The surface covered by this nanobody lay on a PadR family transcriptional regulator from an unclassified Phenylobacterium. It spanned a stretch of helices and a neighboring pair of strands with the loop that joins them.

Target sequence, possibly a single domain: MPEAIEIQLKKGALELCVLALLSHQDSYAYEIASRLADAIGMGEGTIYPLMRRLQGDGLVETYLVESPSGPPRKYYRLSESGRKTFEGQKDAWTSFSGAVDQIVFGGAE

Starting nanobody: QVQLQESGGGLVQAGGSLRLSCAASGNIIEFLDIGWYRQAPGKEREFVAAISDLGRTKYADSVKGRFTISRDNAKNTVYLQMNSLKPEDTAVYYCASFEPGYWGQGTQVTVSS

Here is the predicted structure of the unmutated complex.
């Protein structure tokens, strides 16, 4: 189905998108999920396994912030390793996406 | 959105035991930090226990040695085992995720003397 295919393509870039968002500002996972839902239509439940993996790989760190309207919130921030990984992934994405676009949309030259 | 559901409350005599359960919508409890909180009538909601997604635990001083928080990710559940219950443990008990932090409806625990 077209929707299932679109989801698979988006999953291939999801980690890069999360790291990019965190490179600009520390955030909690629900906020990241909301921004990805708005921008690329990813479902909210996809974020949690990804954040676990990023934390386990040492790419993000967490801290708690008190919330007057509820329980404390768990915030994520890039580690130094996470920032290096983001920059490398961004470069690799530029090369990869360019090659894919050339094959998919390019003509024979 | 994640939703949490508490269960296992009830009436128990002082010195007794009770086990509370917290389950998450979407079978995602294994990815969540979960805290138990309680509120007795006329009091502020207070921290009881928490367990991180990696299994590290923390307890309020008032419950250390009597309560045990644990997780069973295969059953998508976090438990609060409450032993040696006292009348002052009487409260509505809430589980909460630190992302996003909504309180559930709570489950009443009543410890009779």
């Amino acid at each position: 189905m077209p929707e299932a295919i679109e989801i698979q393509l988006k999953k291939g870039a999801l980690e890069l998108c999360v790291l990019a968002l965190l490179s600009h500002q520390d955030s909690y996972a629900y906020e990241i999920a909301s921004r990805l839902a708005d921008a690329i239509g990813m479902g909210e439940g996809t974020i949690y396994p990804l954040m676990r993996r990023l934390q386990g790989d040492g790419l993000v760190e967490t801290y708690l912030v008190e919330s007057p309207s509820g329980p404390p919130r768990k915030y994520y921030r890039l580690s130094e390793s996470g920032r290096k990984t983001f920059e490398g992934q961004k470069d690799a994405w530029t090369s990869f996406s360019g090659a894919v676009d050339q094959i998919v949309f390019g003509g024979a030259e | 959105q994640v939703q949490l559901q508490e269960s296992g409350g009830g009436l128990v005599q002082a010195g007794g035991s009770l086990r509370l359960s917290c389950a998450a919508s979407g079978n995602i409890i294994e990815f969540l930090d979960i805290g138990w909180y309680r509120q007795a009538p006329g009091k502020e909601r207070e921290f009881v226990a928490a367990i991180s997604d990696l299994g590290r635990t923390k307890y309020a001083d008032s419950v250390k040695g009597r309560f045990t928080i644990s997780r069973d990710n295969a059953k998508n559940t976090v438990y609060l085992q409450m032993n040696s219950l006292k009348p002052e443990d009487t409260a509505v008990y809430y589980c909460a995720s630190f992302e996003p932090g909504y309180w559930g409806q709570g489950t009443q625990v009543t410890v009779s003397s």

Numbering runs sequentially along each chain, without an antibody scheme. All structures and changes in binding came from computation, not experiment.

## Mutant 1

F31L, S97N and F98Y together gave a large predicted loss. The binder's Phe31, in CDR1, had rested against target Tyr48, Pro49 and Arg52. In CDR3, Phe98 had covered target Leu64, Pro71 and Pro72, while Ser97 only grazed Pro71. The mutant could not be placed reliably, so no single substitution could be blamed.

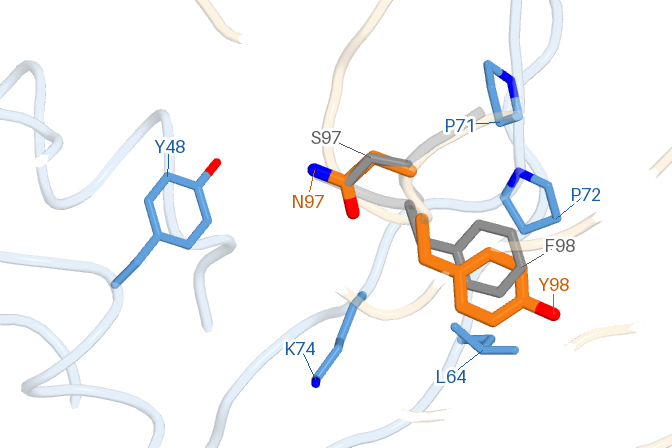
F98Y and S97N near target Leu64, Pro71, Pro72 and Lys74, with old side chains gray, new ones orange and target residues blue. Here and below, any dashes link polar atoms that lie close in one sampled model; the description keeps to bonds found in a majority of the models.

## Mutant 2

With F31D, D53W and E99W, the modelled interface deteriorated sharply and no dependable pose emerged. The substitutions put a charge in place of the binder's Phe31 ring, removed the acid that paired CDR2 Asp53 with target Arg52, and added bulk where CDR3 Glu99 had fitted among target Ala29, Tyr48 and Lys74. Any of these could have contributed.

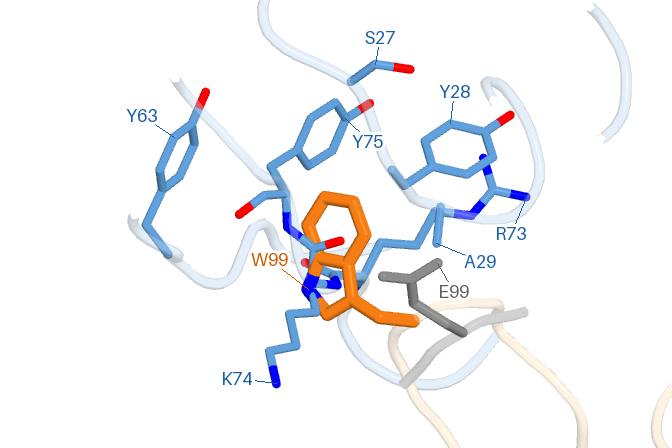
E99W, laid onto the earlier design's pose, near target Tyr28, Ala29, Arg73 and Lys74.

## Mutant 3

D53A alone was computed to be unfavorable. The binder's Asp53 had formed a salt bridge with target Arg52, which the small, neutral alanine hardly reached. That charge pair therefore appeared to be useful.

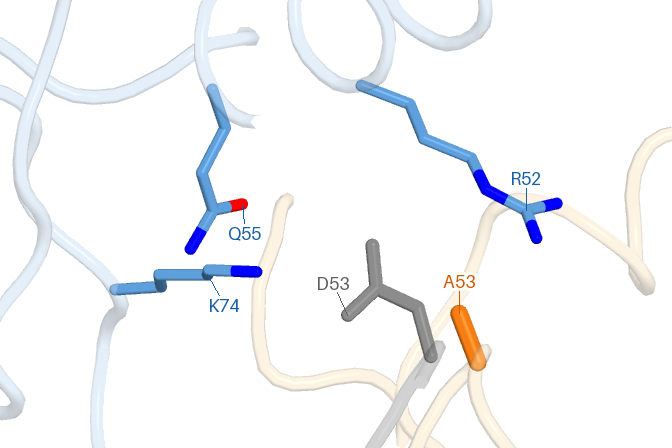
D53A near target Arg52, Gln55 and Lys74.

## Mutant 4

F98Y with P100T ranked better and became the best design so far. The binder's Tyr98 kept the packing on target Leu64, Pro71 and Pro72 and the backbone hydrogen bond to Lys74. Thr100 lay against target Tyr30, as proline had, and Tyr30 gained hydrogen bonds to the binder's Gln1 and Glu99 backbone. Removing proline may have let the loop settle, although the two substitutions were not separated.

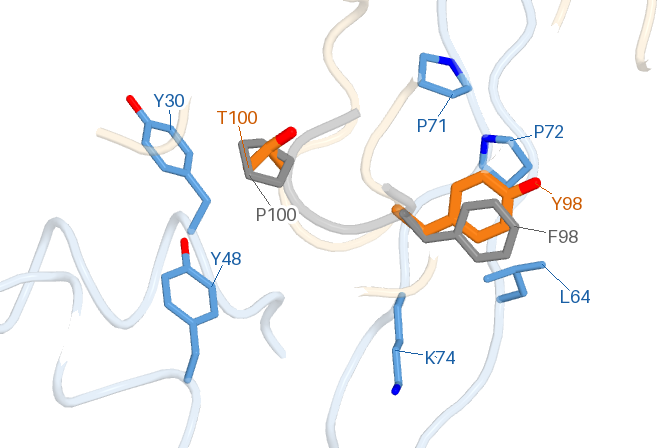
F98Y and P100T with target Tyr30, Leu64, Pro71, Pro72 and Lys74.

## Mutant 5

Adding F31M, L54F and Y98W was expected to hurt. The binder's Met31 retained target Tyr48 and Pro49 but lost Arg52, and Trp98 lost target Pro71. In CDR2, Leu54 had brushed target Arg52, whereas Phe54 found no stable partner. The newly acquired hydrogen bonds to target Tyr30 also disappeared, and a bond from binder Glu99 to target Tyr76 apparently did not compensate.

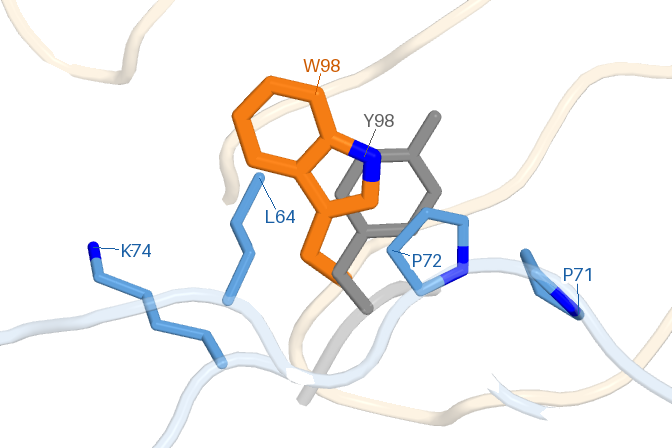
Y98W beside target Leu64, Pro71, Pro72 and Lys74.

## Mutant 6

A large predicted loss followed D33W, Y98T and Y102V, leaving the pose uncertain. In CDR1, Asp33 had formed a salt bridge with target Lys74, which tryptophan cannot do. In CDR3, small branched side chains replaced the rings covering target Leu64, Pro71, Pro72 and Tyr30. Both lost charge and lost packing were plausible causes.

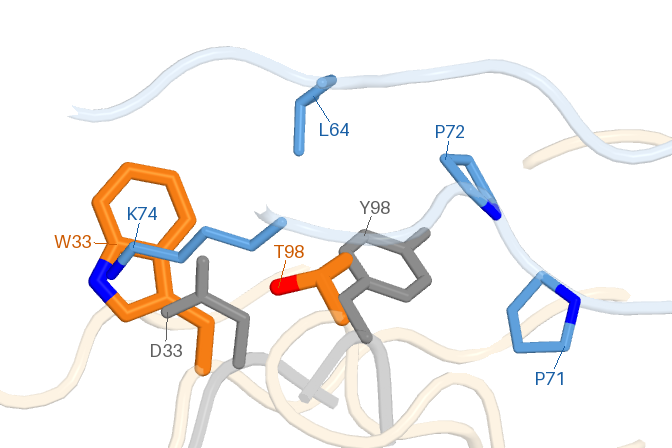
Y98T and D33W near target Leu64, Pro71, Pro72 and Lys74.

## Mutant 7

The pair F31H and D53N ranked worse. The binder's His31 still lay on target Tyr48 and Pro49, but met Arg52 through a backbone hydrogen bond instead of packing. Asn53 touched that arginine without a salt bridge. The binder's Asp33 and Glu99 paired with it instead, so the smaller, more polar ring at 31 may have mattered as much as the missing charge.

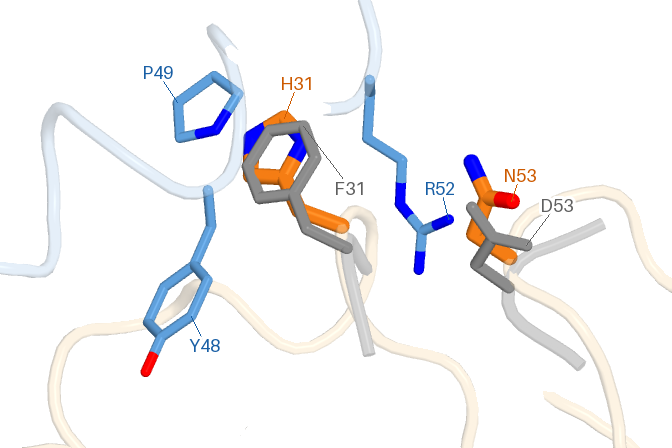
F31H and D53N with target Tyr48, Pro49 and Arg52.

## Mutant 8

Y98I and T100L were computed to be strongly unfavorable, and the model found no trustworthy placement. The binder's Tyr98 had spread over target Leu64, Pro71 and Pro72, and Thr100 had touched target Tyr30. Isoleucine is hydrophobic but lacks a flat ring face, which may explain the result, though leucine's part remained unknown.

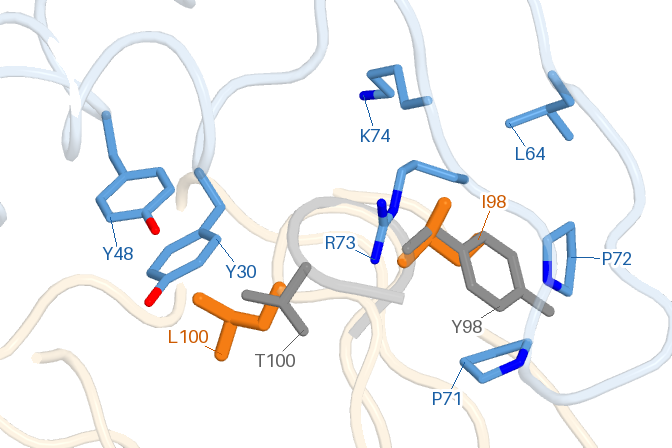
Y98I and T100L near target Tyr30, Leu64, Pro71, Pro72 and Lys74.

## Mutant 9

The combination of E30Y, Y98H and E99K ranked far worse, again without a reliable pose. CDR1 Glu30 had scarcely touched target Arg52, but the binder's Glu99 had formed a salt bridge with target Lys74. Lysine there would set like charges together, while histidine at 98 offered a smaller, more polar ring to the target's hydrophobic patch.

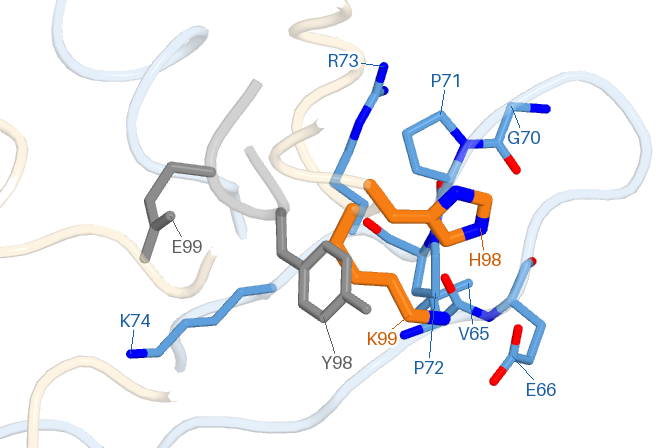
E99K and Y98H, laid onto the earlier design's pose, near target Pro71, Pro72, Arg73 and Lys74.

## Mutant 10

F31Y and T100F left predicted binding about level and were not kept. The binder's Tyr31 matched phenylalanine's contacts with target Tyr48, Pro49 and Arg52. Phe100 traded target Tyr30 for Tyr48 and a backbone hydrogen bond to Arg73. The binder's Glu99 gained target Tyr76 but gave up Ala29 and Tyr30, so the exchanges may have cancelled out.

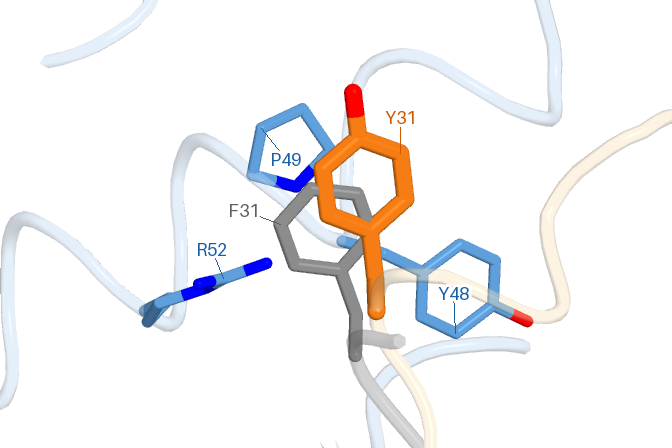
F31Y against target Tyr48, Pro49 and Arg52.

## Mutant 11

The modelled interface improved with F31Y, D53Y and Y102L, and all three were carried forward. The binder's Tyr31 kept its packing and added a backbone hydrogen bond to target Arg52. Tyr53 lay against that arginine, whose salt bridges passed to binder Asp33 and Glu99. A ring can stack on arginine's flat guanidinium group, perhaps offsetting the lost acid as alanine could not. The binder's Leu102 left target Tyr30 and only skimmed Pro71. The credit could not be divided.

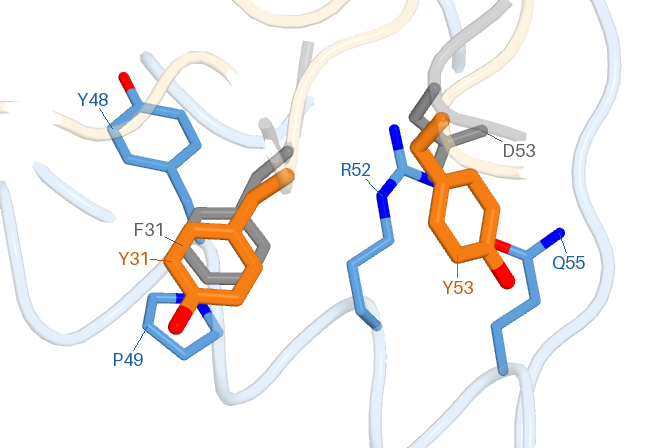
F31Y and D53Y with target Tyr48, Pro49, Arg52 and Gln55.

## Mutant 12

T100I by itself produced a predicted gain and was retained. In the preceding design, the binder's Thr100 had made only glancing contact with target Tyr28, Tyr30 and Tyr48. Isoleucine, similarly branched but larger and nonpolar, packed against Tyr30, probably filling the space better. The binder's Gln1 also gained contacts with target Ser34 and Glu44, and its Ile28 with target Gly45.

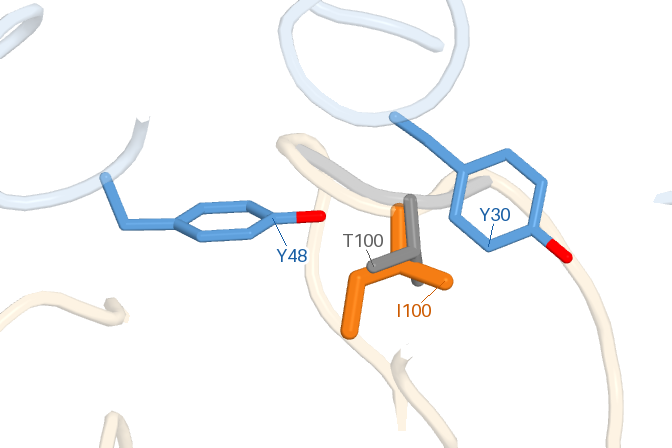
T100I beside target Tyr30 and Tyr48.

## Mutant 13

Y53L with E99S was expected to hurt badly. The binder's Leu53 still touched target Arg52. Ser99 kept the backbone bond to target Tyr30 and contact with Tyr48, but lost Ala29, Tyr76 and the salt bridge to Lys74. Those losses pointed to the shortened, uncharged residue 99, although neither substitution was tested alone.

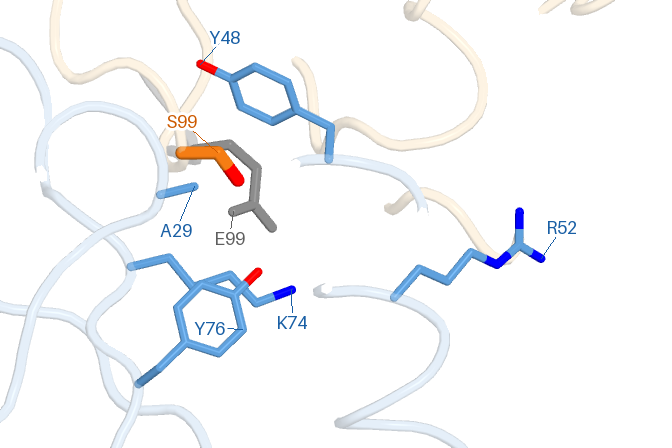
E99S among target Ala29, Tyr48, Arg52, Lys74 and Tyr76.

## Mutant 14

Y53D and A96L were computed to be favorable, giving a new best design so far. The restored Asp53 again formed a salt bridge with target Arg52, while binder Asp33 lost its own. In CDR3, Ala96 had touched only target Pro71, but the longer leucine reached Pro72 too, as did framework Trp103. Fuller hydrophobic cover of these prolines, the restored charge pair, or both could explain the result.

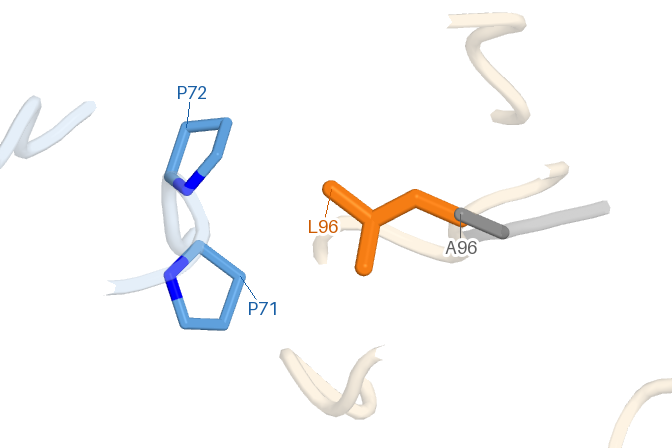
A96L against target Pro71 and Pro72.

## Mutant 15

Reverting with Y31F made no appreciable difference to predicted binding, so tyrosine stayed. Both rings packed on target Tyr48, Pro49 and Arg52, suggesting that the hydroxyl contributed little.

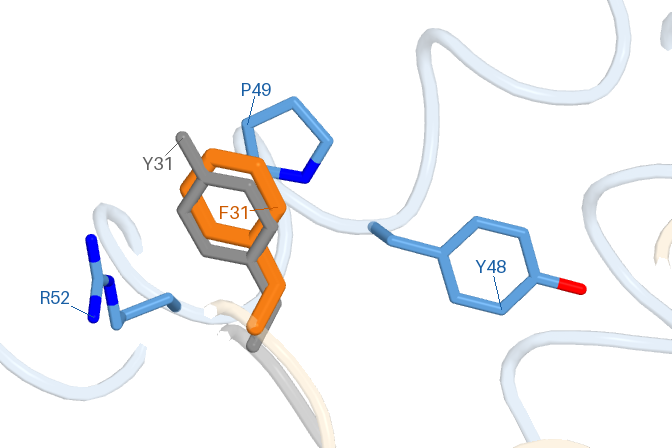
Y31F with target Tyr48, Pro49 and Arg52.

## Mutant 16

L32F ranked about the same and was not adopted. Leucine and phenylalanine at this CDR1 position both met target Tyr48. The larger ring found no new partner, and contacts from binder Ile100 to target Tyr48 and binder Gln1 to target Glu44 lapsed.

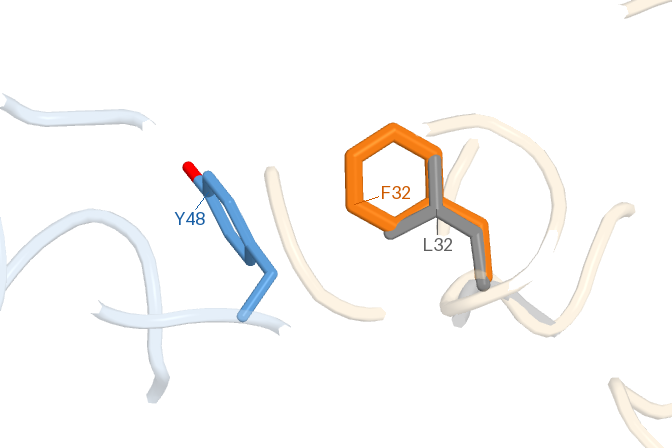
L32F beside target Tyr48.

## What the predictions favored

The best design overall was mutant 14, which carried F31Y, A96L, F98Y, P100I and Y102L. It ranked far better than the starting nanobody, and its interface was predicted with confidence.

Final nanobody: QVQLQESGGGLVQAGGSLRLSCAASGNIIEYLDIGWYRQAPGKEREFVAAISDLGRTKYADSVKGRFTISRDNAKNTVYLQMNSLKPEDTAVYYCLSYEIGLWGQGTQVTVSS

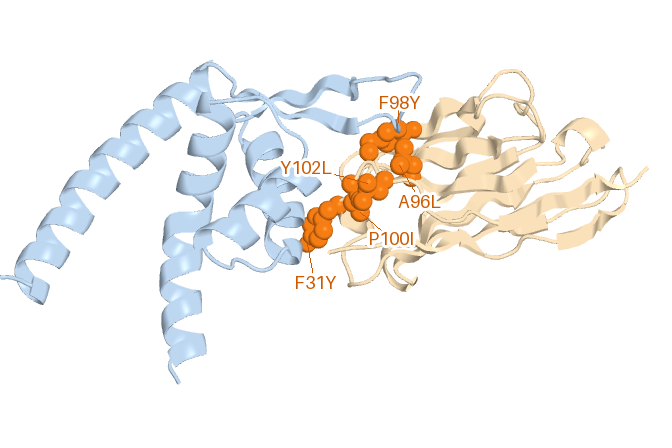
The whole final complex, with the target pale blue, the binder pale orange and side chains that differ from the start as orange spheres.

The predictions favored phenylalanine or tyrosine at two binder positions: 31, over target Tyr48, Pro49 and Arg52, and 98, against target Leu64 and the proline loop, with a backbone bond to Lys74. Nonpolar side chains completed the packing. Isoleucine at 100 suited target Tyr30, and leucine at 96 covered target Pro71 and Pro72, though its benefit was never isolated. Extra bulk at 32 brought no predicted advantage.

The target's basic residues were best met by acids, with binder Asp33 and Glu99 facing Lys74 and Asp53 facing Arg52. Tyrosine was a workable alternative at 53, whereas alanine was computed to be unfavorable. Every mutant that replaced Asp33 or Glu99, or put anything other than phenylalanine or tyrosine at 31 or 98, ranked worse or far worse. Those substitutions always came with others, but the predictions as a whole argued for avoiding them.